# Designing a minibinder for a DUF4178 protein

The target is a DUF4178 domain-containing protein from Chryseobacterium.

Target sequence: MMSIFNFFSNLFSKKNNFPNATDLETFQPLTDDNLDGWEKEQLLRTNELEIKVKDRFVNLIRSKNNRLKFSWDSGNDEAFLNFEGYENTFDNEEFWELEEYLILKLEIPDAGEFEMHGEGFLMIENNKVVANFWSTLRFMEDYDEEKEEEIWSEAETEKKIEKLFQI

Starting binder sequence: MKGLPTQTQKRIVLANHERALQMLRAQARALGYSVEEARAYVRENRGEPTERFRTAHRAVLREAKQ

This is the structural model for those sequences.
């Protein structure tokens, strides 16, 4: 298992193996044959999380007069969500589920070498939960090897309104 | 100059990167880590991105800029 498993083999400088590598032995890279299936599984996972978290989301948004400010920072294989005035309302697992749902549902990118900040509101309108948000994206577009210079780029998304679910 | 990756090649490379991250996150949950500990676990264990991934991902980011 060479290219896709480099993450697991780089645990430590002295090349300790990834602990309990049984999962590595069953990990098979996606190909053309099963890529669509995996993408469908991500949608199903999003829907399962939605069912699990939707009542909690509605209650939280209503507690903020139907308008909950949120933001995120993502990139470098991470995404961190924040809700204004929320920080200690849920235990770790409940917050993690809410965070994961929004990352999946809003298609917030986290993987790869970039920096993104986004912000907006979760709202209740006409018995629907909607998100109104925008973001900035920053990344190293190129590297000039002769000058040893990084060439950085930045872009903003248009403000978007996305329906999450019907209440 | 090497040819640009196809849309399918970009999808596969990005999806495999995300699958590897999902596996690390699942391992952290199985170890009982908090959210912050799981993030540190992924950061410490993900390794360096492959050049194939960097090429495909950079192409996607350039397209999003336009």

All structures and binding changes described here are computational predictions, not observations.

## Q27V

How does Q27V affect complex formation with the target?

Complex formation is predicted to be disfavoured. In the starting design, Q27 on the binder's first helix rests against target F18. With the shorter, branched valine, no reliable binding arrangement emerges, so the cause cannot be traced to a contact. The starting design remains the incumbent, the best so far.

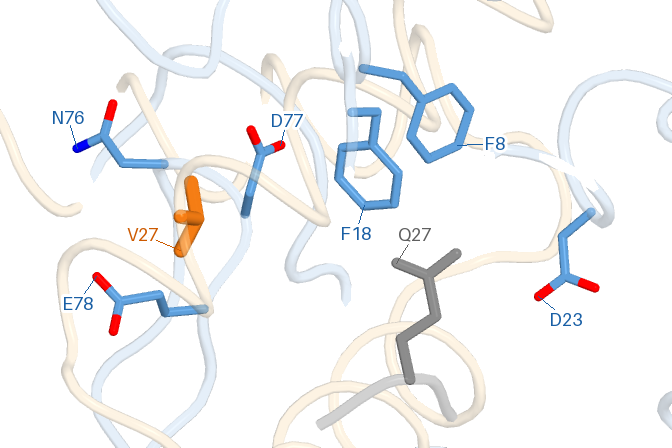
Q27V overlaid on the earlier pose near target F8, F18 and D23, with the old side chain gray, the new one orange and target residues blue. Throughout, dashed lines are the polar contacts of just the one model drawn; the text counts only contacts that most of the models share.

## R39K

What is the binding consequence of R39K?

Predicted binding is essentially unaltered. On the binder's second helix, R39 forms a salt bridge with target E99, lies against F80 and hydrogen-bonds to the backbone of A79. Lysine keeps all of these despite a shift in pose, suggesting that either long, positive side chain serves. The incumbent keeps R39.

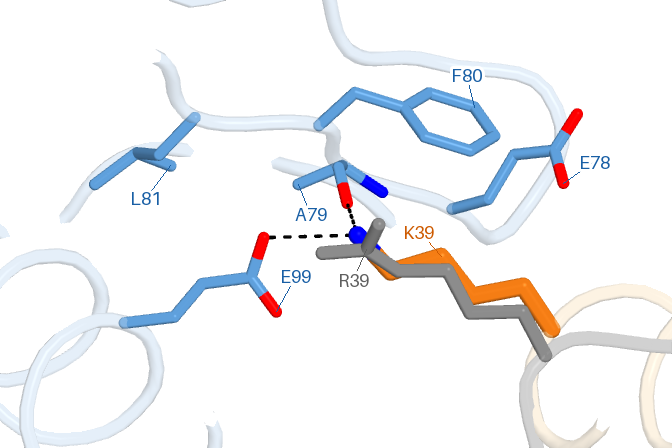
R39K beside target A79, F80 and E99.

## M23A and H57K

Is binding preserved with M23A and H57K together?

No, it is predicted to fall sharply. Binder M23, in the first helix, touches target F27. Binder H57, in the second, lies along target G112, E113 and F114 and hydrogen-bonds to the backbone of A111. The mutations remove a hydrophobic side chain and a ring, and the resulting complex is too uncertain to interpret. Neither can be blamed individually, and both are dropped.

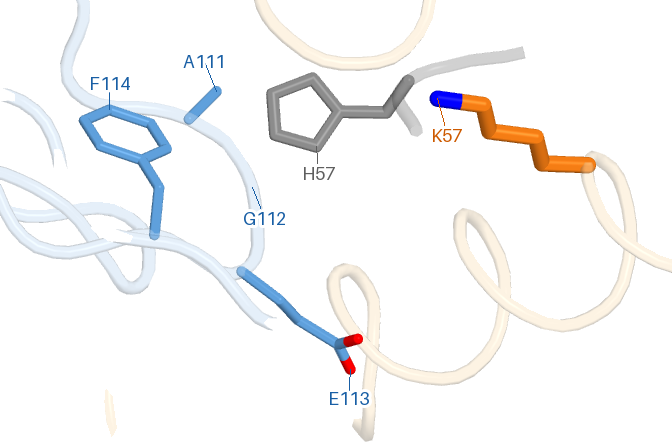
H57K overlaid on the earlier pose beside target A111, G112, E113 and F114.

## Q27L

What does Q27L do to complex formation?

Complex formation is predicted to be strongly disfavoured. Leucine might seem a natural partner for target F18, yet like valine it yields no dependable pose. Both replacements are branched and nonpolar, so glutamine's polarity or flexibility may matter at this binder position. Q27 stays.

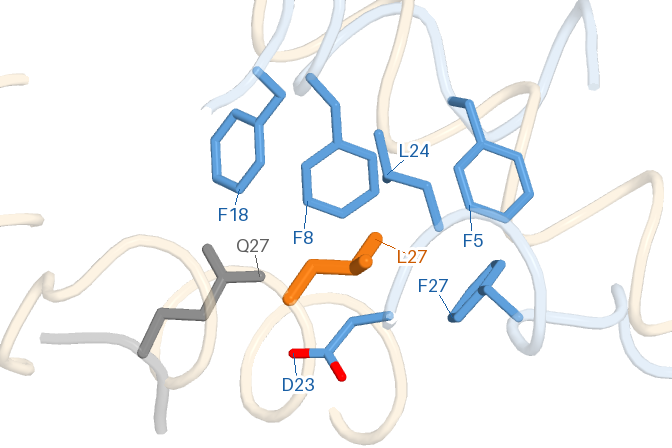
Q27L overlaid on the earlier pose near target F18, L24 and F27.

## I12S and H57Y

How would you summarise the binding consequence of I12S with H57Y?

Predicted binding is greatly reduced. Binder I12, in the first helix, sits against target T31 and D32, and serine offers much less surface to pack there. Tyrosine meanwhile puts a larger ring where binder H57 meets target A111 to F114. The model cannot place this design with confidence, and the pair does not reveal which mutation is responsible. The incumbent stands.

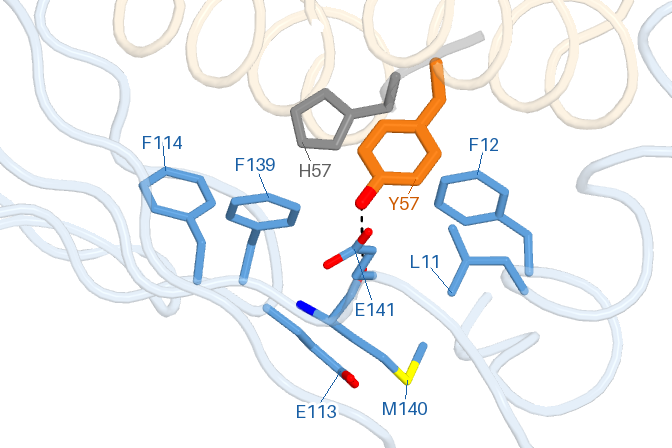
H57Y with target E113, F114, F139 and M140.

## A20E

Does the A20E design preserve binding?

Binding is predicted to be preserved and improved. A20, in the binder's first helix, only grazes target F27, and glutamate finds no consistent partner on the target. Binder Q27 also loses its contact with target F18. The contacts therefore do not explain the gain. This design becomes the incumbent.

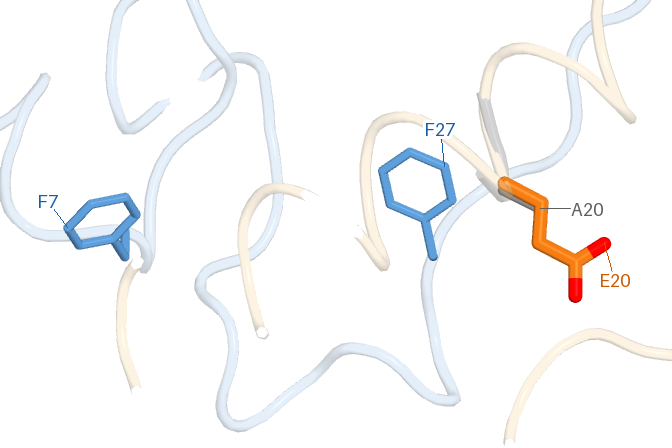
A20E near target F7 and F27.

## L61Y

What outcome would you expect for complex formation with L61Y?

Complex formation is predicted to be disfavoured. L61, late in the binder's second helix, nestles against target L137 and F139. Tyrosine keeps both and adds F114, but binder R58 loses a hydrogen bond to the backbone of target M140. The bulkier ring may disturb its neighbours enough to outweigh the extra packing. L61 is retained.

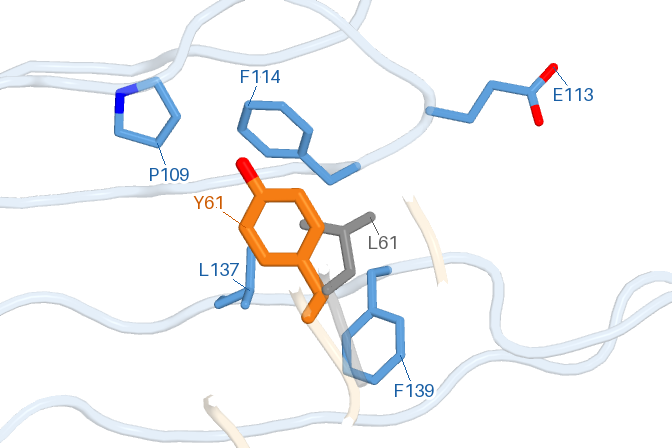
L61Y among target F114, L137 and F139.

## R11K and H57Y

What do R11K and H57Y together mean for binding?

Predicted binding is enhanced. In the binder's first helix, K11 keeps arginine's packing against target L35 and its salt bridge with E39, but not the one with D36. Binder Y57 gives up histidine's contacts with target A111 to F114 and just brushes M140.

The pose shifts. Binder L4 now meets target D32, binder E20 reaches target F27, and binder T50 hydrogen-bonds to target D77. Binder E18 is no longer close to the like-charged target D110, while binder R58 leaves target M140 and E141.

Neither mutation can take sole credit, and both pass into the new incumbent. Since tyrosine is acceptable here, I12S becomes the likelier cause of the earlier loss, although the backgrounds differ.

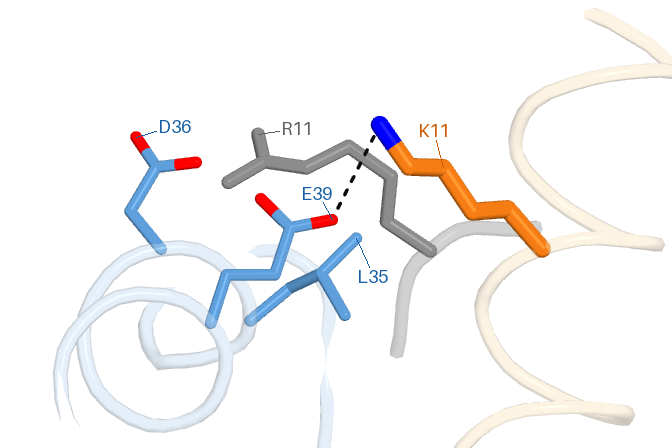
R11K beside target L35, D36 and E39.

## R19Q and R54K

Is binding maintained with R19Q and R54K?

No, a large reduction is predicted, with no trustworthy pose. R19, in the binder's first helix, lies against target F27, L30 and W38 and hydrogen-bonds to the backbone of Q28. R54, in the second, forms a salt bridge with target E113. Glutamine sacrifices length and charge, whereas lysine keeps the charge. That makes R19Q the more plausible cause, but it is not tested alone. Both arginines stay.

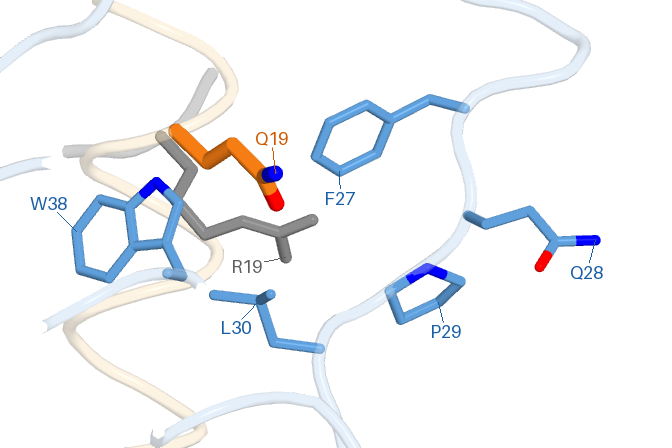
R19Q with target F27, Q28, L30 and W38.

## R58N

How does complex formation respond to R58N?

It is predicted to be strongly disfavoured. In the incumbent, R58 on the binder's second helix leans on target Y143 and forms a salt bridge with E150. Short, neutral asparagine makes no lasting target contact. The binder shifts, gaining some packing elsewhere, but its T50 loses the bond to target D77 and its E18 again approaches target D110. Reach and positive charge probably both matter at position 58, and the mutation is discarded.

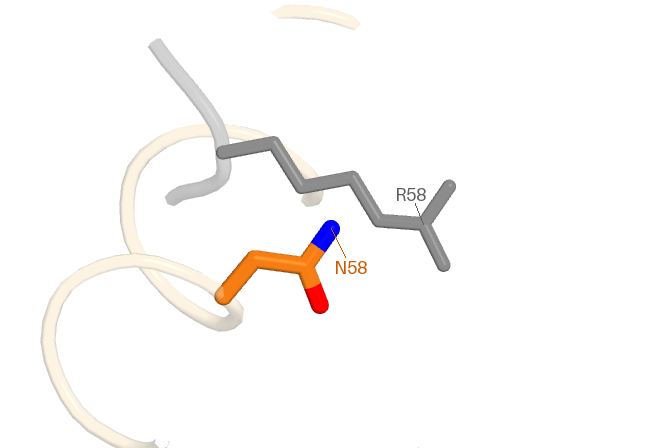
R58N with the old binder overlaid on the new pose and no target residue near enough to draw.

## Y57A

What is the consequence of Y57A for binding?

Predicted binding is much reduced. Binder Y57 only skims target M140, yet trimming it to alanine leaves no credible pose. So light a contact does not account for the loss. The ring may help support the binder's second helix or its placement, which would fit the earlier loss with lysine, though that design also carried M23A. The incumbent keeps Y57.

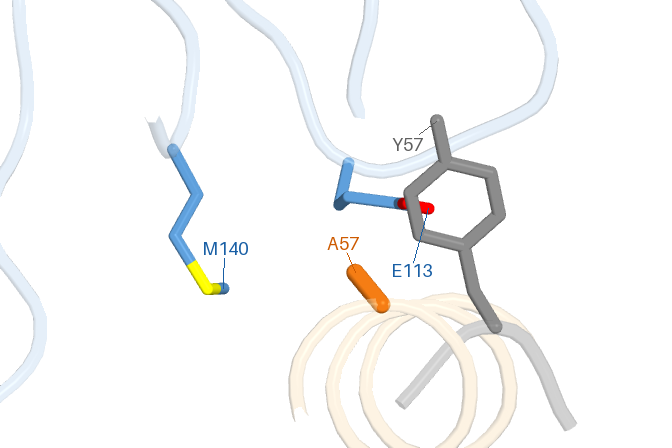
Y57A near target E113 and M140.

## E20L

Is binding preserved in the E20L design?

Yes, it is predicted to be essentially preserved. Binder E20 now rests against target F27, which leucine touches only faintly. The pose shifts and interactions are traded: binder R54 switches its salt bridge from target E113 to D77, and binder R58 picks up E113. Binder T50 and F53 lose their holds on target D77 and G112, respectively. A negative charge thus seems unnecessary at position 20, but leucine brings no clear gain, so E20 stays.

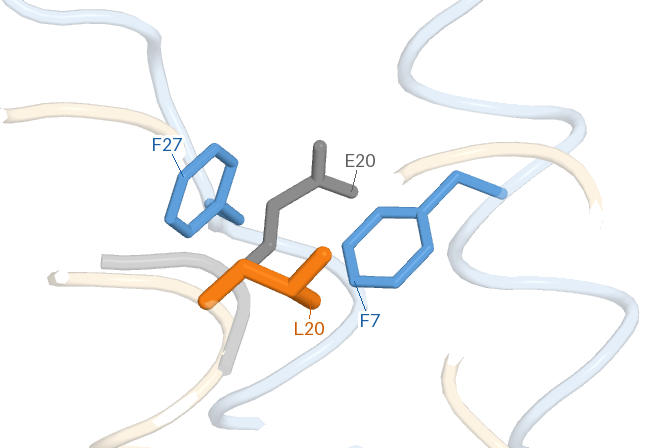
E20L near target F7 and F27.

## F53M

What effect does F53M have on complex formation?

Complex formation is predicted to be strongly disfavoured. F53, in the binder's second helix, lies over target G112. Glycine has no side chain, so it exposes backbone that a flat ring can cover, and flexible methionine makes no persistent contact in its place. The pose moves, separating binder T50 from target D77 and binder R58 from target Y143. Despite new packing by binder Y57 and L61, the ring appears important for seating this helix. F53 is retained.

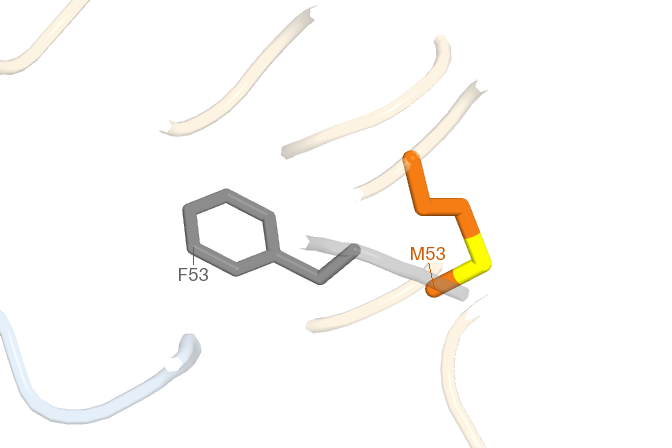
F53M with the old binder overlaid on the new pose and no target residue within drawing range.

## A30Y

How would you sum up the effect of A30Y on binding?

Predicted binding is sharply reduced. A30, near the end of the binder's first helix, makes only glancing contact with target P19. With tyrosine, the model finds no convincing arrangement of the complex. The large ring may simply lack room, though there are no new contacts to confirm this. The incumbent is unchanged.

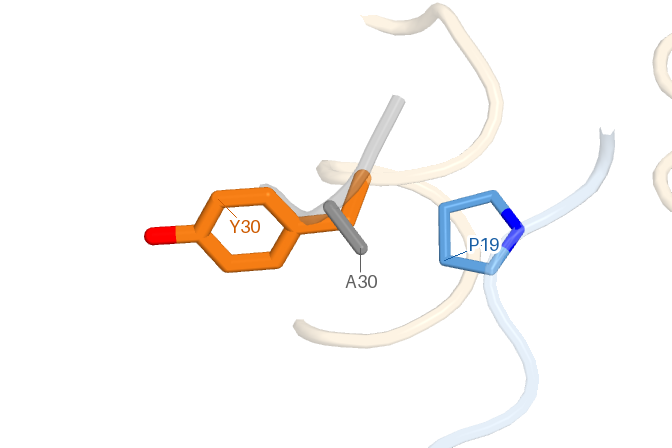
A30Y overlaid on the earlier pose beside target P19.

## E18K

Does binding hold up with E18K?

Yes, and it is predicted to improve. E18, in the binder's first helix, lies against target W38 and in several poses comes close to the similarly negative target D110. Lysine keeps the W38 contact, adds A111 and forms a salt bridge with D110. Binder R25 also gains packing and a hydrogen bond with target D110, and binder V35 meets target N92.

Binder E20 loses target F27, and binder R46 loses its salt bridge with target D77, but the better charge match probably outweighs these losses. E18K joins the incumbent.

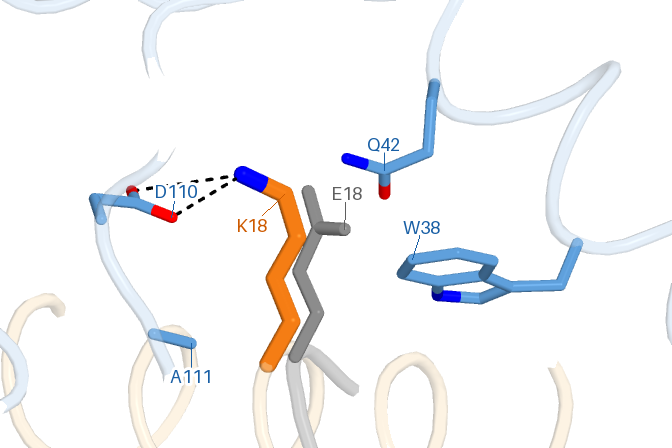
E18K with target W38, D110 and A111.

## M23L

What does M23L mean for complex formation?

It is predicted to leave complex formation about the same. Binder M23 touches target F7 and F27, while leucine keeps only F27. Either hydrophobic side chain appears adequate against this aromatic patch. The incumbent keeps M23.

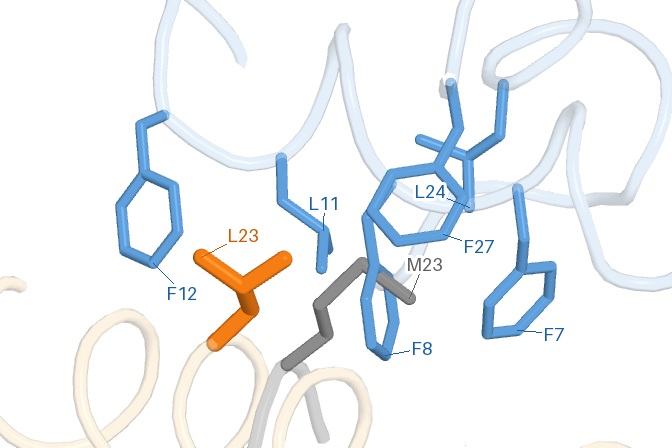
M23L near target F7, L24 and F27.

## What the predictions favor

The best design overall carries R11K, E18K, A20E and H57Y. Its interface is modelled with confidence, and it is predicted to bind far better than the starting design.

Final binder sequence: MKGLPTQTQKKIVLANHKRELQMLRAQARALGYSVEEARAYVRENRGEPTERFRTAYRAVLREAKQ

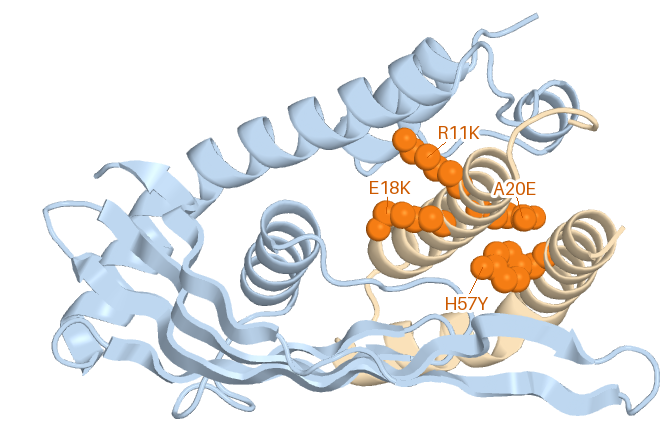
The final complex, with the target pale blue, the binder pale orange and side chains that differ from the start as orange spheres.

The predictions favor long, positive side chains facing this target's acidic surface. The clearest cases are binder K18 at target D110 and binder R58 at target E150, while either arginine or lysine suits binder position 39 opposite target E99. Binder K11, R25, R29 and R54, never mutated alone, add modelled salt bridges to target E39, D110, E100 and E113, respectively.

Packing matters alongside charge. The favored binder has phenylalanine at 53 over target G112, tyrosine at 57, leucine at 61, and methionine or leucine at 23 against target F27. Binder I12 and R19, which meet the target's stretch from Q28 to D32, are worth keeping, although the evidence comes only from paired mutations. Binder position 20 accepts glutamate or leucine.

On the binder, the predictions argue against a negative charge at 18, valine or leucine in place of Q27, tyrosine at 30 or 61, methionine at 53, and shortening Y57 or R58.